The target was an angiopoietin-related protein 7-like from Pectinidae, possibly a single domain of it.

Target sequence: MDGGWTVSVCDMDGGWTIIQQRLAGFTEFDQTWMNYKLGFGKPYEADFWLGNENIWRLTNAAGIQKPYTLRVELTSAEGETRFAEYGYFRIEDEYNGYRLVIGNYSGNAGDAMQTQNGTKFSTGNYDHAMIMNSNCALDRSGGWWFTDCNHANLNGAYKPGSGHNGIFWDTWKEAIDSIKEVRMMIRRGD

Starting antibody Fv, with its heavy chain (HC) and light chain (LC) each numbered sequentially: VH: QVQLVQSGAEVKKPGASVKVSCKASGYTFTSSVIHWVRQAPGQGLEWMGWINPNGGKTNFAQIFQGRVTLTRDTSISTAYMDLNRLKSDDTAVYYCARREKEKGTGGGIIMDVWGAGTTVTVSS VL: DIQMTQSPSSLSASVGDRVTITCQASQDIAFMLNWYQQQPGKAPKLLIYDADNLYTGVPSRFSGSGSGTDFTFTISSLQPEDIGTYYCQQQYDYYTFGGGTKLEIK

Co-folded model of the target and the binder:
Amino acid sequence: MDGGWTVSVCDMDGGWTIIQQRLAGFTEFDQTWMNYKLGFGKPYEADFWLGNENIWRLTNAAGIQKPYTLRVELTSAEGETRFAEYGYFRIEDEYNGYRLVIGNYSGNAGDAMQTQNGTKFSTGNYDHAMIMNSNCALDRSGGWWFTDCNHANLNGAYKPGSGHNGIFWDTWKEAIDSIKEVRMMIRRGD
Amino acid sequence: QVQLVQSGAEVKKPGASVKVSCKASGYTFTSSVIHWVRQAPGQGLEWMGWINPNGGKTNFAQIFQGRVTLTRDTSISTAYMDLNRLKSDDTAVYYCARREKEKGTGGGIIMDVWGAGTTVTVSS
Amino acid sequence: DIQMTQSPSSLSASVGDRVTITCQASQDIAFMLNWYQQQPGKAPKLLIYDADNLYTGVPSRFSGSGSGTDFTFTISSLQPEDIGTYYCQQQYDYYTFGGGTKLEIK
Repeated sequence: MDGGWTVSVCDMDGGWTIIQQRLAGFTEFDQTWMNYKLGFGKPYEADFWLGNENIWRLTNAAGIQKPYTLRVELTSAEGETRFAEYGYFRIEDEYNGYRLVIGNYSGNAGDAMQTQNGTKFSTGNYDHAMIMNSNCALDRSGGWWFTDCNHANLNGAYKPGSGHNGIFWDTWKEAIDSIKEVRMMIRRGD
Repeated sequence: QVQLVQSGAEVKKPGASVKVSCKASGYTFTSSVIHWVRQAPGQGLEWMGWINPNGGKTNFAQIFQGRVTLTRDTSISTAYMDLNRLKSDDTAVYYCARREKEKGTGGGIIMDVWGAGTTVTVSS
Repeated sequence: DIQMTQSPSSLSASVGDRVTITCQASQDIAFMLNWYQQQPGKAPKLLIYDADNLYTGVPSRFSGSGSGTDFTFTISSLQPEDIGTYYCQQQYDYYTFGGGTKLEIK
């Protein structure tokens, strides 16, 4: 369960492990690098981030085994659902900035994370985004693999249907149309 | 060049409040966070908080919650630190410093430009 | 809170000496540590960021190393203008400074 979030939140049908959840908005996602590393929120209860160190361990423990699949499930403020799946997903270790490695998109939400592949993770106190003299994570109120502060941020402020710094997936919903429910889940590929 | 110019020294009684200003020049004021750091006589540096002049979002060290207020006026490129309910151990030099992202490949966010400091003396 | 412990609290050295200052974090902070110099009567100046990167315009006699919990700052050949107090500062979780190391020239 915890102890640095090394215990998976739960196995869903099909062996999925939830790494991020946004359902109710009572957990603050504008967090430091340390808290994004360790994880925060309440797994099993509502909103949480599993922790970058735990995600790294999970997605790199396989050695030469098959890569992980990432599934992102989204529900709009209006109740419409969509998803994105990535046939391979992992992040690099802390000394490489938890860099995103992602690809093989499928789904109906659109590939909002395509340009974020290969980028380092950013938080308000440690920003790796490509925009000079700006801090995407501070501006967007959450930690994410930002490039130019756009495209996707599922760790934004919980403001369904409004807010410049909301939860967004730009191929479907912009920040001002903030997404109501998010679940990010990983599973070892077949 | 990039400068942070702070207001002059202040002498206050216990229980009073103080407002220190920090005027920025030589860069786009709303592009960088301003930190506030204090240093009591003969002591080390103590981080107080920061303000993002773009939008006014703030963050504080826990020991200053409820006593410090950080504001800014973007029309004159000036940040302000207000400290209330002053005590004698609030006697210190108060610095503002610009937080900037290091250019290039690194992700470091650094306090690269500092004001000269404002001495605040709290005595009866 | 992440506590930063600097050693020594003060030292005295001669021009040309190699000076070494250490900083310990109370937990792993990866490489997210900066070093500042504060000369008497002046504001702090940034010297080293992210453990081992020399800030622009800082003389090459200054260097940093380390990661995790143990960090080292070195002046390879002390100069008269290097007098002052040296601080480490973590930015892993908020911004905590070390207690400082007062360097005197003798």

All structures and changes in binding described here came from computation, not from measurement.

The first trial, HC G108D + LC A30Q, gave a large predicted loss. LC Ala30 in CDR-L1 had packed against the target's Glu94 and Tyr95, while HC Gly108 in CDR-H3 had only grazed its Tyr126. The mutant could not be placed reliably on the target. Both sites may have lacked room for a larger polar side chain, but either mutation could have been responsible.

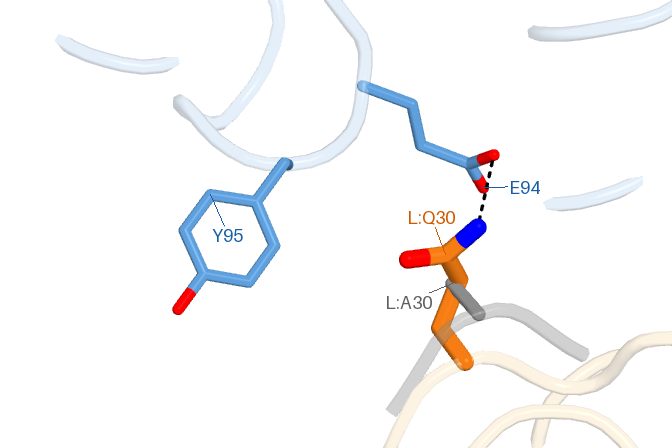
LC A30Q is shown beside target Glu94 and Tyr95, with the old side chain in gray, the new one in orange and target residues in blue. Each close-up shows one of several predicted models, with close polar atoms joined by dashes; only those that persist from model to model count as bonds in the text.

LC Y92L + LC Y95L was predicted to bind far worse than the parent sequence. In CDR-L3, LC Tyr92 had packed against target Trp33, Met34 and Glu94 and hydrogen-bonded to Lys37 and Glu94. Its backbone had also bonded to Met34 and Asn125. LC Tyr95, by contrast, had merely brushed target Asn125. With no dependable model of the mutant complex, the loss could not be assigned to either position.

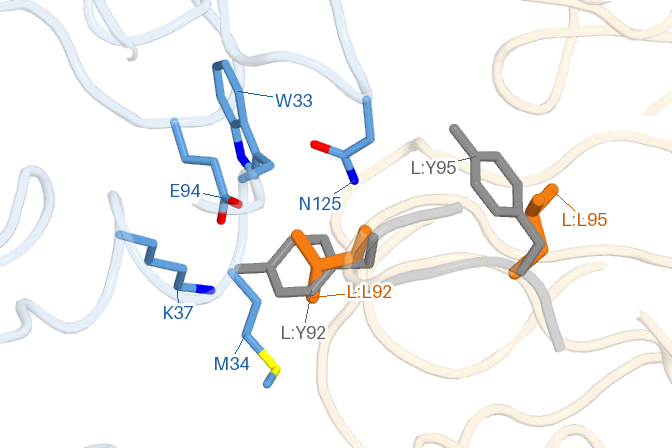
LC Y92L + LC Y95L is shown with target Trp33, Met34, Lys37, Glu94 and Asn125.

HC T105P + LC D93A was predicted to be harmless, though no improvement, and the parent sequence was kept. Position 105 in CDR-H3 made no lasting contact as either residue. In CDR-L3, LC Ala93 gave up the aspartate's hydrogen bond to target Thr32 but still packed on Met34, suggesting that this bond was dispensable.

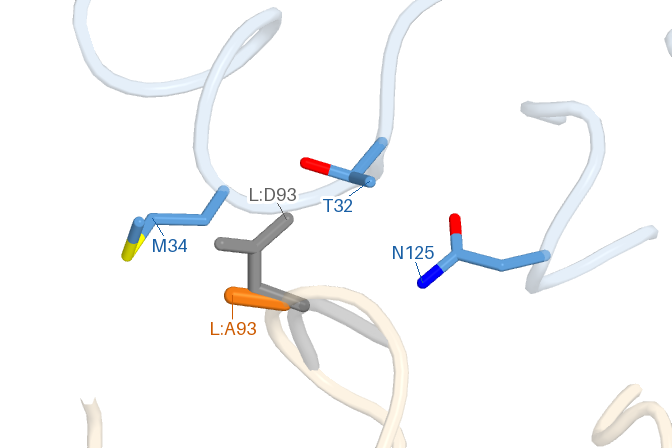
LC D93A is shown with target Thr32, Met34 and Asn125.

The next trial, HC S31G + HC G108I, underperformed in silico. HC Ser31 in CDR-H1 lost its faint contact with target Asn133. HC Ile108 packed on Tyr126, and HC Lys101 gained a hydrogen bond to the backbone of target Ser134. These added contacts did not explain the decline. One possibility was that CDR-H3 needed the backbone freedom of glycine at 108, which the earlier aspartate had also removed.

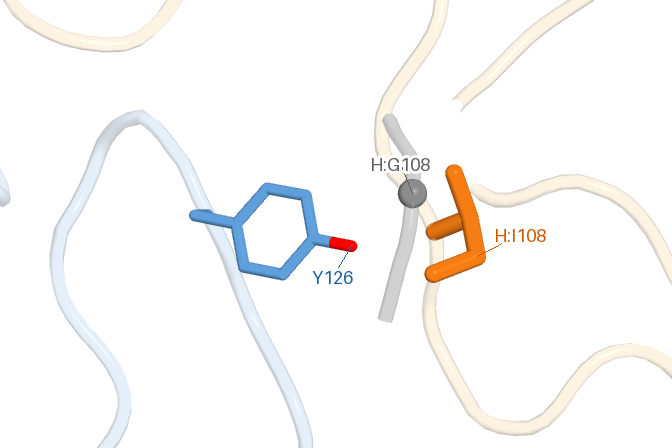
HC G108I is shown next to target Tyr126.

LC Y95R alone was computed to be strongly unfavorable. The tyrosine's slight touch on target Asn125 was too little to explain why the mutant had no credible binding pose. Tyrosine here may instead have supported CDR-L3 or the pairing of the two chains, a job that a flexible, charged arginine would do poorly. This also made LC Y95L a suspect in the earlier double-leucine trial.

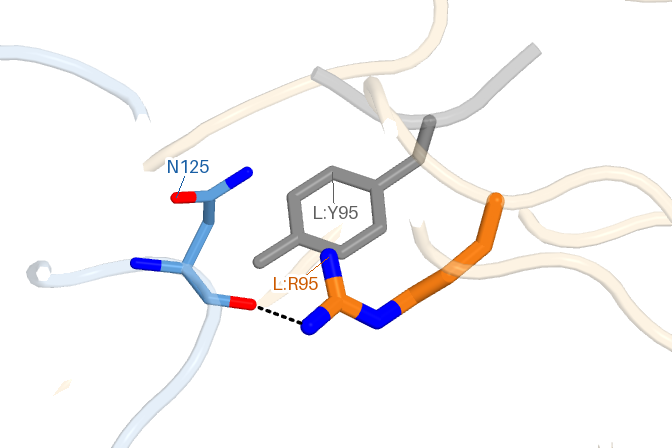
LC Y95R is shown near target Asn125.

LC Y92I + LC Y94L produced a predicted gain and became the new parent sequence. LC Ile92 kept the packing on target Trp33 and Met34 and both backbone hydrogen bonds, to Met34 and Asn125. It shed the tyrosine's contacts with Lys37 and Glu94, which therefore appeared unnecessary. LC Leu94 still skimmed target Thr32 but no longer reached Asn125. A compact hydrophobic residue at 92 may have suited the nonpolar Trp33 and Met34 side chains, although the two mutations were never separated.

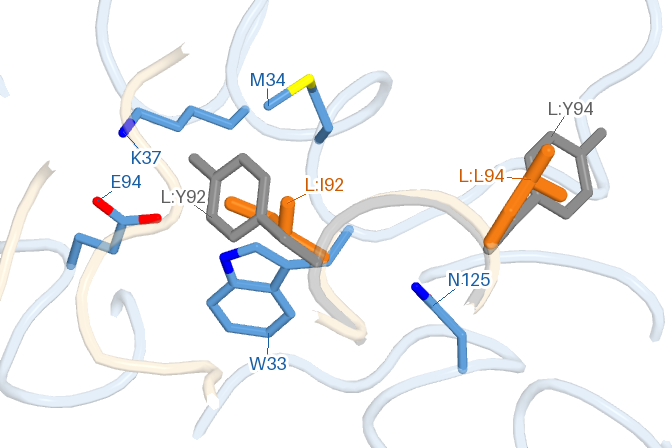
LC Y92I + LC Y94L is shown with target Trp33, Met34, Lys37, Glu94 and Asn125.

LC F31G was predicted to be harmful. The phenylalanine in CDR-L1 had packed against target Tyr95 and Tyr126, and glycine kept no steady contact with either. This pair of target rings apparently rewarded a large aromatic partner.

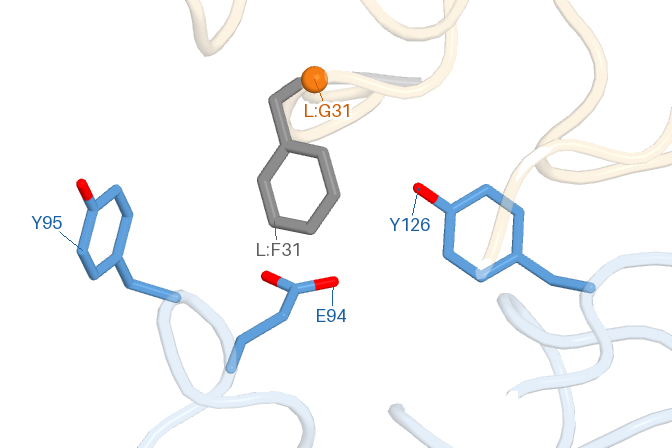
LC F31G is shown with target Glu94, Tyr95 and Tyr126.

A large predicted loss followed LC L94M + LC Y95H. The two CDR-L3 residues had been only lightly in contact with target Thr32 and Asn125, respectively, yet the mutant yielded no trustworthy complex. The methionine could not be cleared, but the result fitted a structural role for LC Tyr95 that the smaller, more polar histidine ring could not fill.

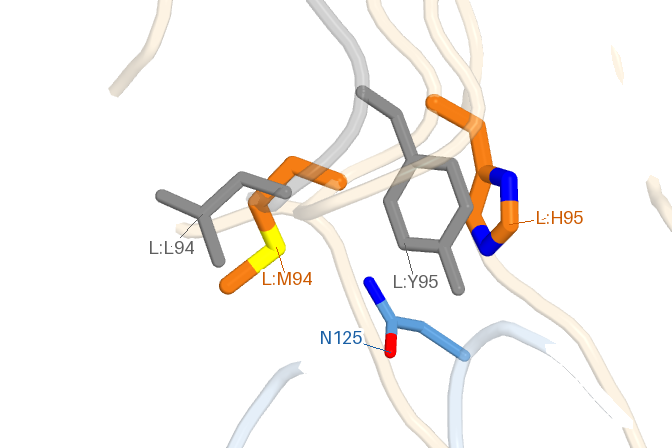
LC L94M + LC Y95H is shown near target Asn125.

LC F31W outperformed the parent sequence in silico and was carried forward. Tryptophan retained the packing on target Tyr95 and Tyr126, extended it to Glu94 and His128, and added a hydrogen bond to Tyr126. LC Gln91 stopped packing on Tyr126, evidently a tolerable cost. The indole's broader surface and its ability to donate a hydrogen bond probably accounted for the gain, consistent with the order of glycine, phenylalanine and tryptophan at this position.

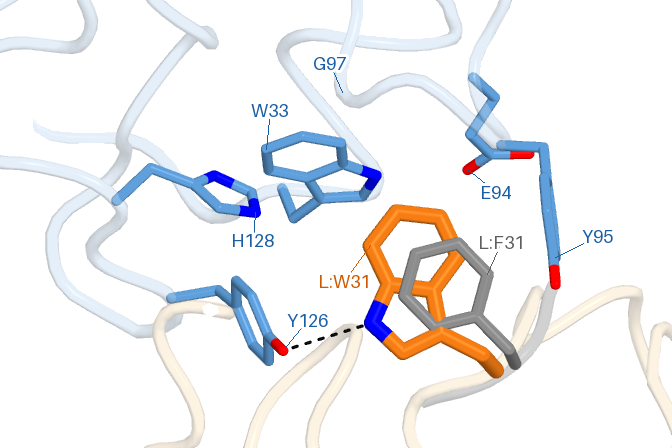
LC F31W is shown among target residues including Glu94, Tyr95, Tyr126 and His128.

HC E100F + LC I92D was computed to be highly unfavorable. HC Phe100 in CDR-H3 packed on target Asn133, where the glutamate had made no steady contact in the parent sequence. LC Asp92 kept its packing on Met34 and its backbone bond to Asn125, but lost Trp33 and the backbone bond to Met34. Neighboring LC Asp93 let go of target Thr32 and Met34.

New contacts did not compensate: HC Asn52 bonded to target Asp139, and LC Asp28 and LC Met32 packed on Met34. A charge against a hydrophobic patch was the likelier problem, though the phenylalanine may have contributed.

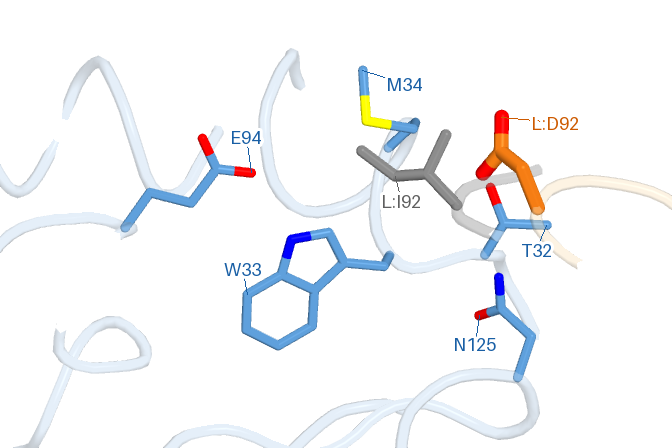
LC I92D is shown with target Thr32, Trp33, Met34, Glu94 and Asn125.

With HC K57Q + HC G106I, the antibody was predicted to bind worse. HC Lys57 in CDR-H2 had packed against target Asp30 and formed a salt bridge with it, and neutral glutamine did neither. HC Ile106 gave CDR-H3 new packing on target His128. The lost charge pair may have outweighed that contact, or replacing the glycine may have carried its own cost.

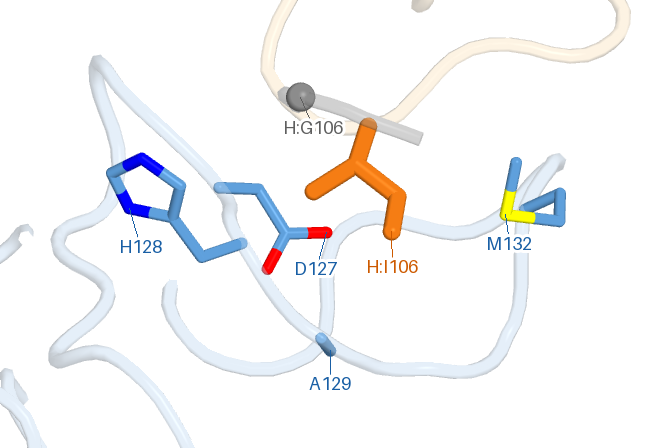
HC G106I is shown with target Asp127, His128, Ala129 and Met132.

LC D93I + LC Y95D underperformed severely in silico. LC Asp93 had bonded to target Thr32 and packed on Met34, but the mutant's position was too uncertain for its contacts to be read. Since alanine had been tolerated at 93, suspicion fell mainly on replacing LC Tyr95 again, although the bulkier isoleucine was not tested alone.

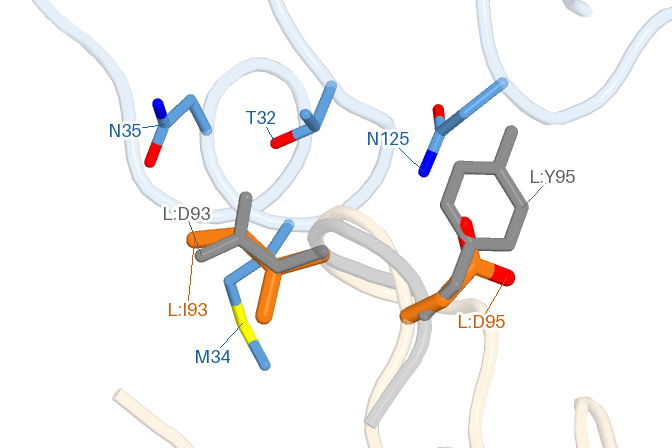
LC D93I + LC Y95D is shown with target Thr32, Met34, Asn35 and Asn125.

HC G107S left predicted binding essentially unchanged and was not adopted. The glycine in CDR-H3 had lain at the fringe of target Tyr126 and Asp127, and serine added only a glancing contact with His128. There seemed to be room for a small side chain, but little for it to do.

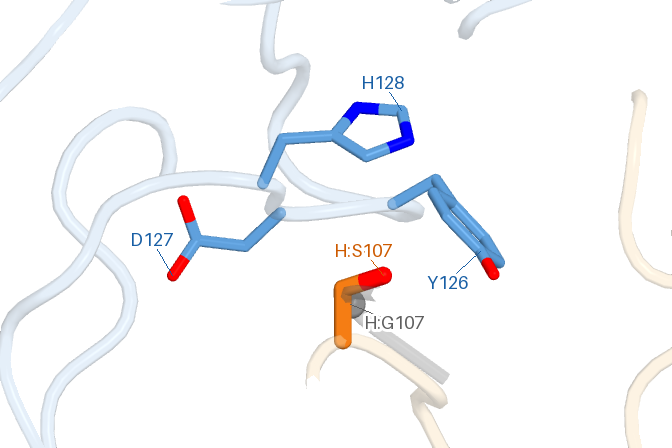
HC G107S is shown with target Tyr126, Asp127 and His128.

HC S31N + LC D50T resulted in a predicted loss. LC Asp50 in CDR-L2 had both packed on and hydrogen-bonded to target Tyr126, whereas threonine only packed. A carboxylate is a good acceptor for a tyrosine hydroxyl, so the missing bond was a plausible cause. However, HC Asn31 also lost the serine's marginal contact with target Asn133.

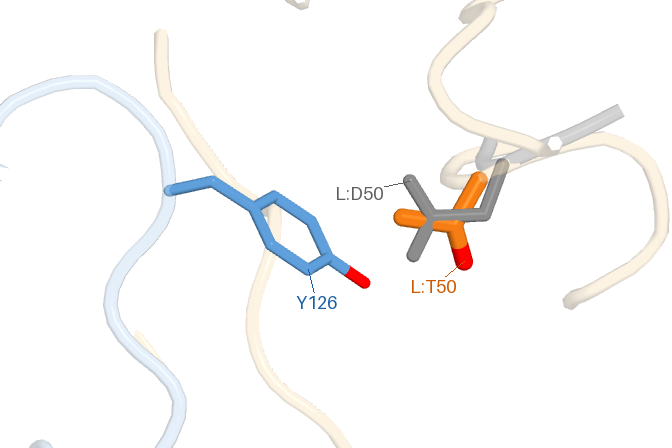
LC D50T is shown beside target Tyr126.

The CDR-H3 pair HC K101T + HC I109L was computed to be favorable and entered the parent sequence. HC Lys101 had formed a salt bridge with target Asp127 and a hydrogen bond to the backbone of Ala129, while threonine only grazed Asn133. Packing at HC position 109 moved from target Tyr126 to Asn125. Meanwhile, the backbone of HC Gly107 gained hydrogen bonds to Tyr126 and to the backbone of Asp127. The loop may have settled more closely against the target, repaying the lost salt bridge, but neither mutation could be credited alone.

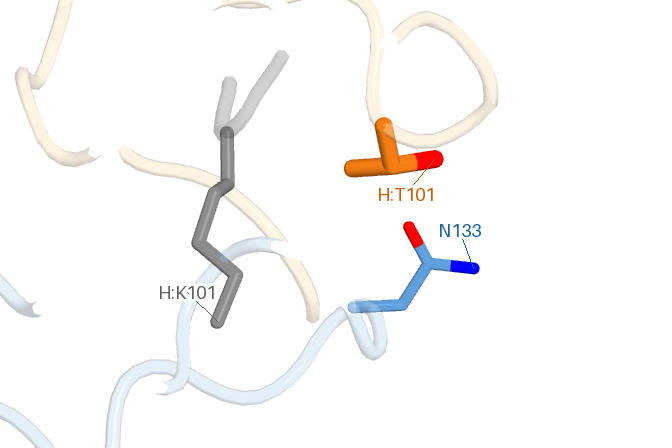
HC K101T is shown near target Asn133, with the old binder laid onto the new pose.

HC N54Y + LC D50S was predicted to be very harmful. HC Asn54 in CDR-H2 had sat just within reach of target Asp139, and LC Asp50 had held Tyr126. No convincing pose emerged for the mutant. Serine may have forfeited the hydrogen bond, as threonine had, and the bulky tyrosine may have added crowding.

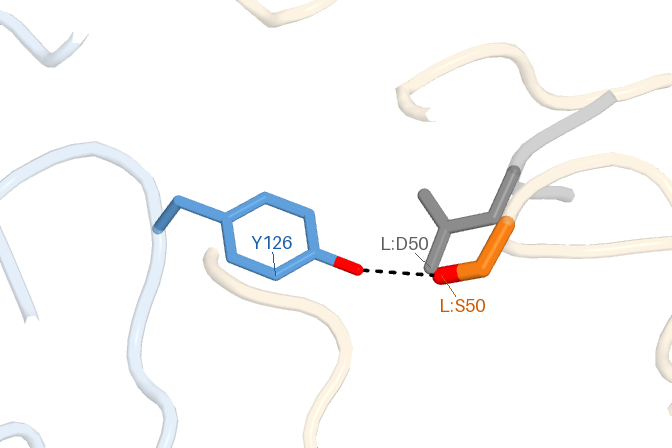
LC D50S is shown beside target Tyr126.

The best design carried HC K101T + HC I109L + LC F31W + LC Y92I + LC Y94L. It was predicted to bind far better than the starting antibody, with a confidently modelled interface.

Final sequence: VH: QVQLVQSGAEVKKPGASVKVSCKASGYTFTSSVIHWVRQAPGQGLEWMGWINPNGGKTNFAQIFQGRVTLTRDTSISTAYMDLNRLKSDDTAVYYCARRETEKGTGGGLIMDVWGAGTTVTVSS VL: DIQMTQSPSSLSASVGDRVTITCQASQDIAWMLNWYQQQPGKAPKLLIYDADNLYTGVPSRFSGSGSGTDFTFTISSLQPEDIGTYYCQQQIDLYTFGGGTKLEIK

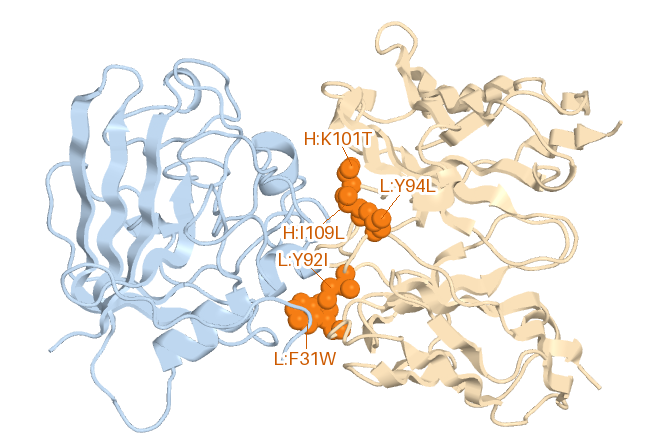
The final complex is shown with the target in pale blue, the binder in pale orange and side chains that differ from the start as orange spheres.

Overall, the predictions favored a binder centered on the target's Asn125–Asp127 loop and the nearby helical Trp33 and Met34. The clearest preference was a large aromatic at LC 31, with tryptophan best among those tried, against target Tyr95 and Tyr126. A hydrophobic residue such as isoleucine at LC 92 suited Trp33 and Met34 while preserving backbone bonds to Met34 and Asn125. In CDR-H3, HC Thr101 and HC Leu109 were favored together, with HC Gly107 bonding through its backbone to target Tyr126 and Asp127.

Paired mutations gave weaker support for keeping the acceptor LC Asp50 against target Tyr126 and the positive HC Lys57 against Asp30. HC Trp50 and HC Asn52 packed on target Leu138 but were never varied. The predictions argued most consistently against replacing LC Tyr95, despite its minimal contact, and also against glycine at LC 31. Less conclusively, they disfavored a negative charge at LC 92 and larger side chains at HC 108 or LC 30.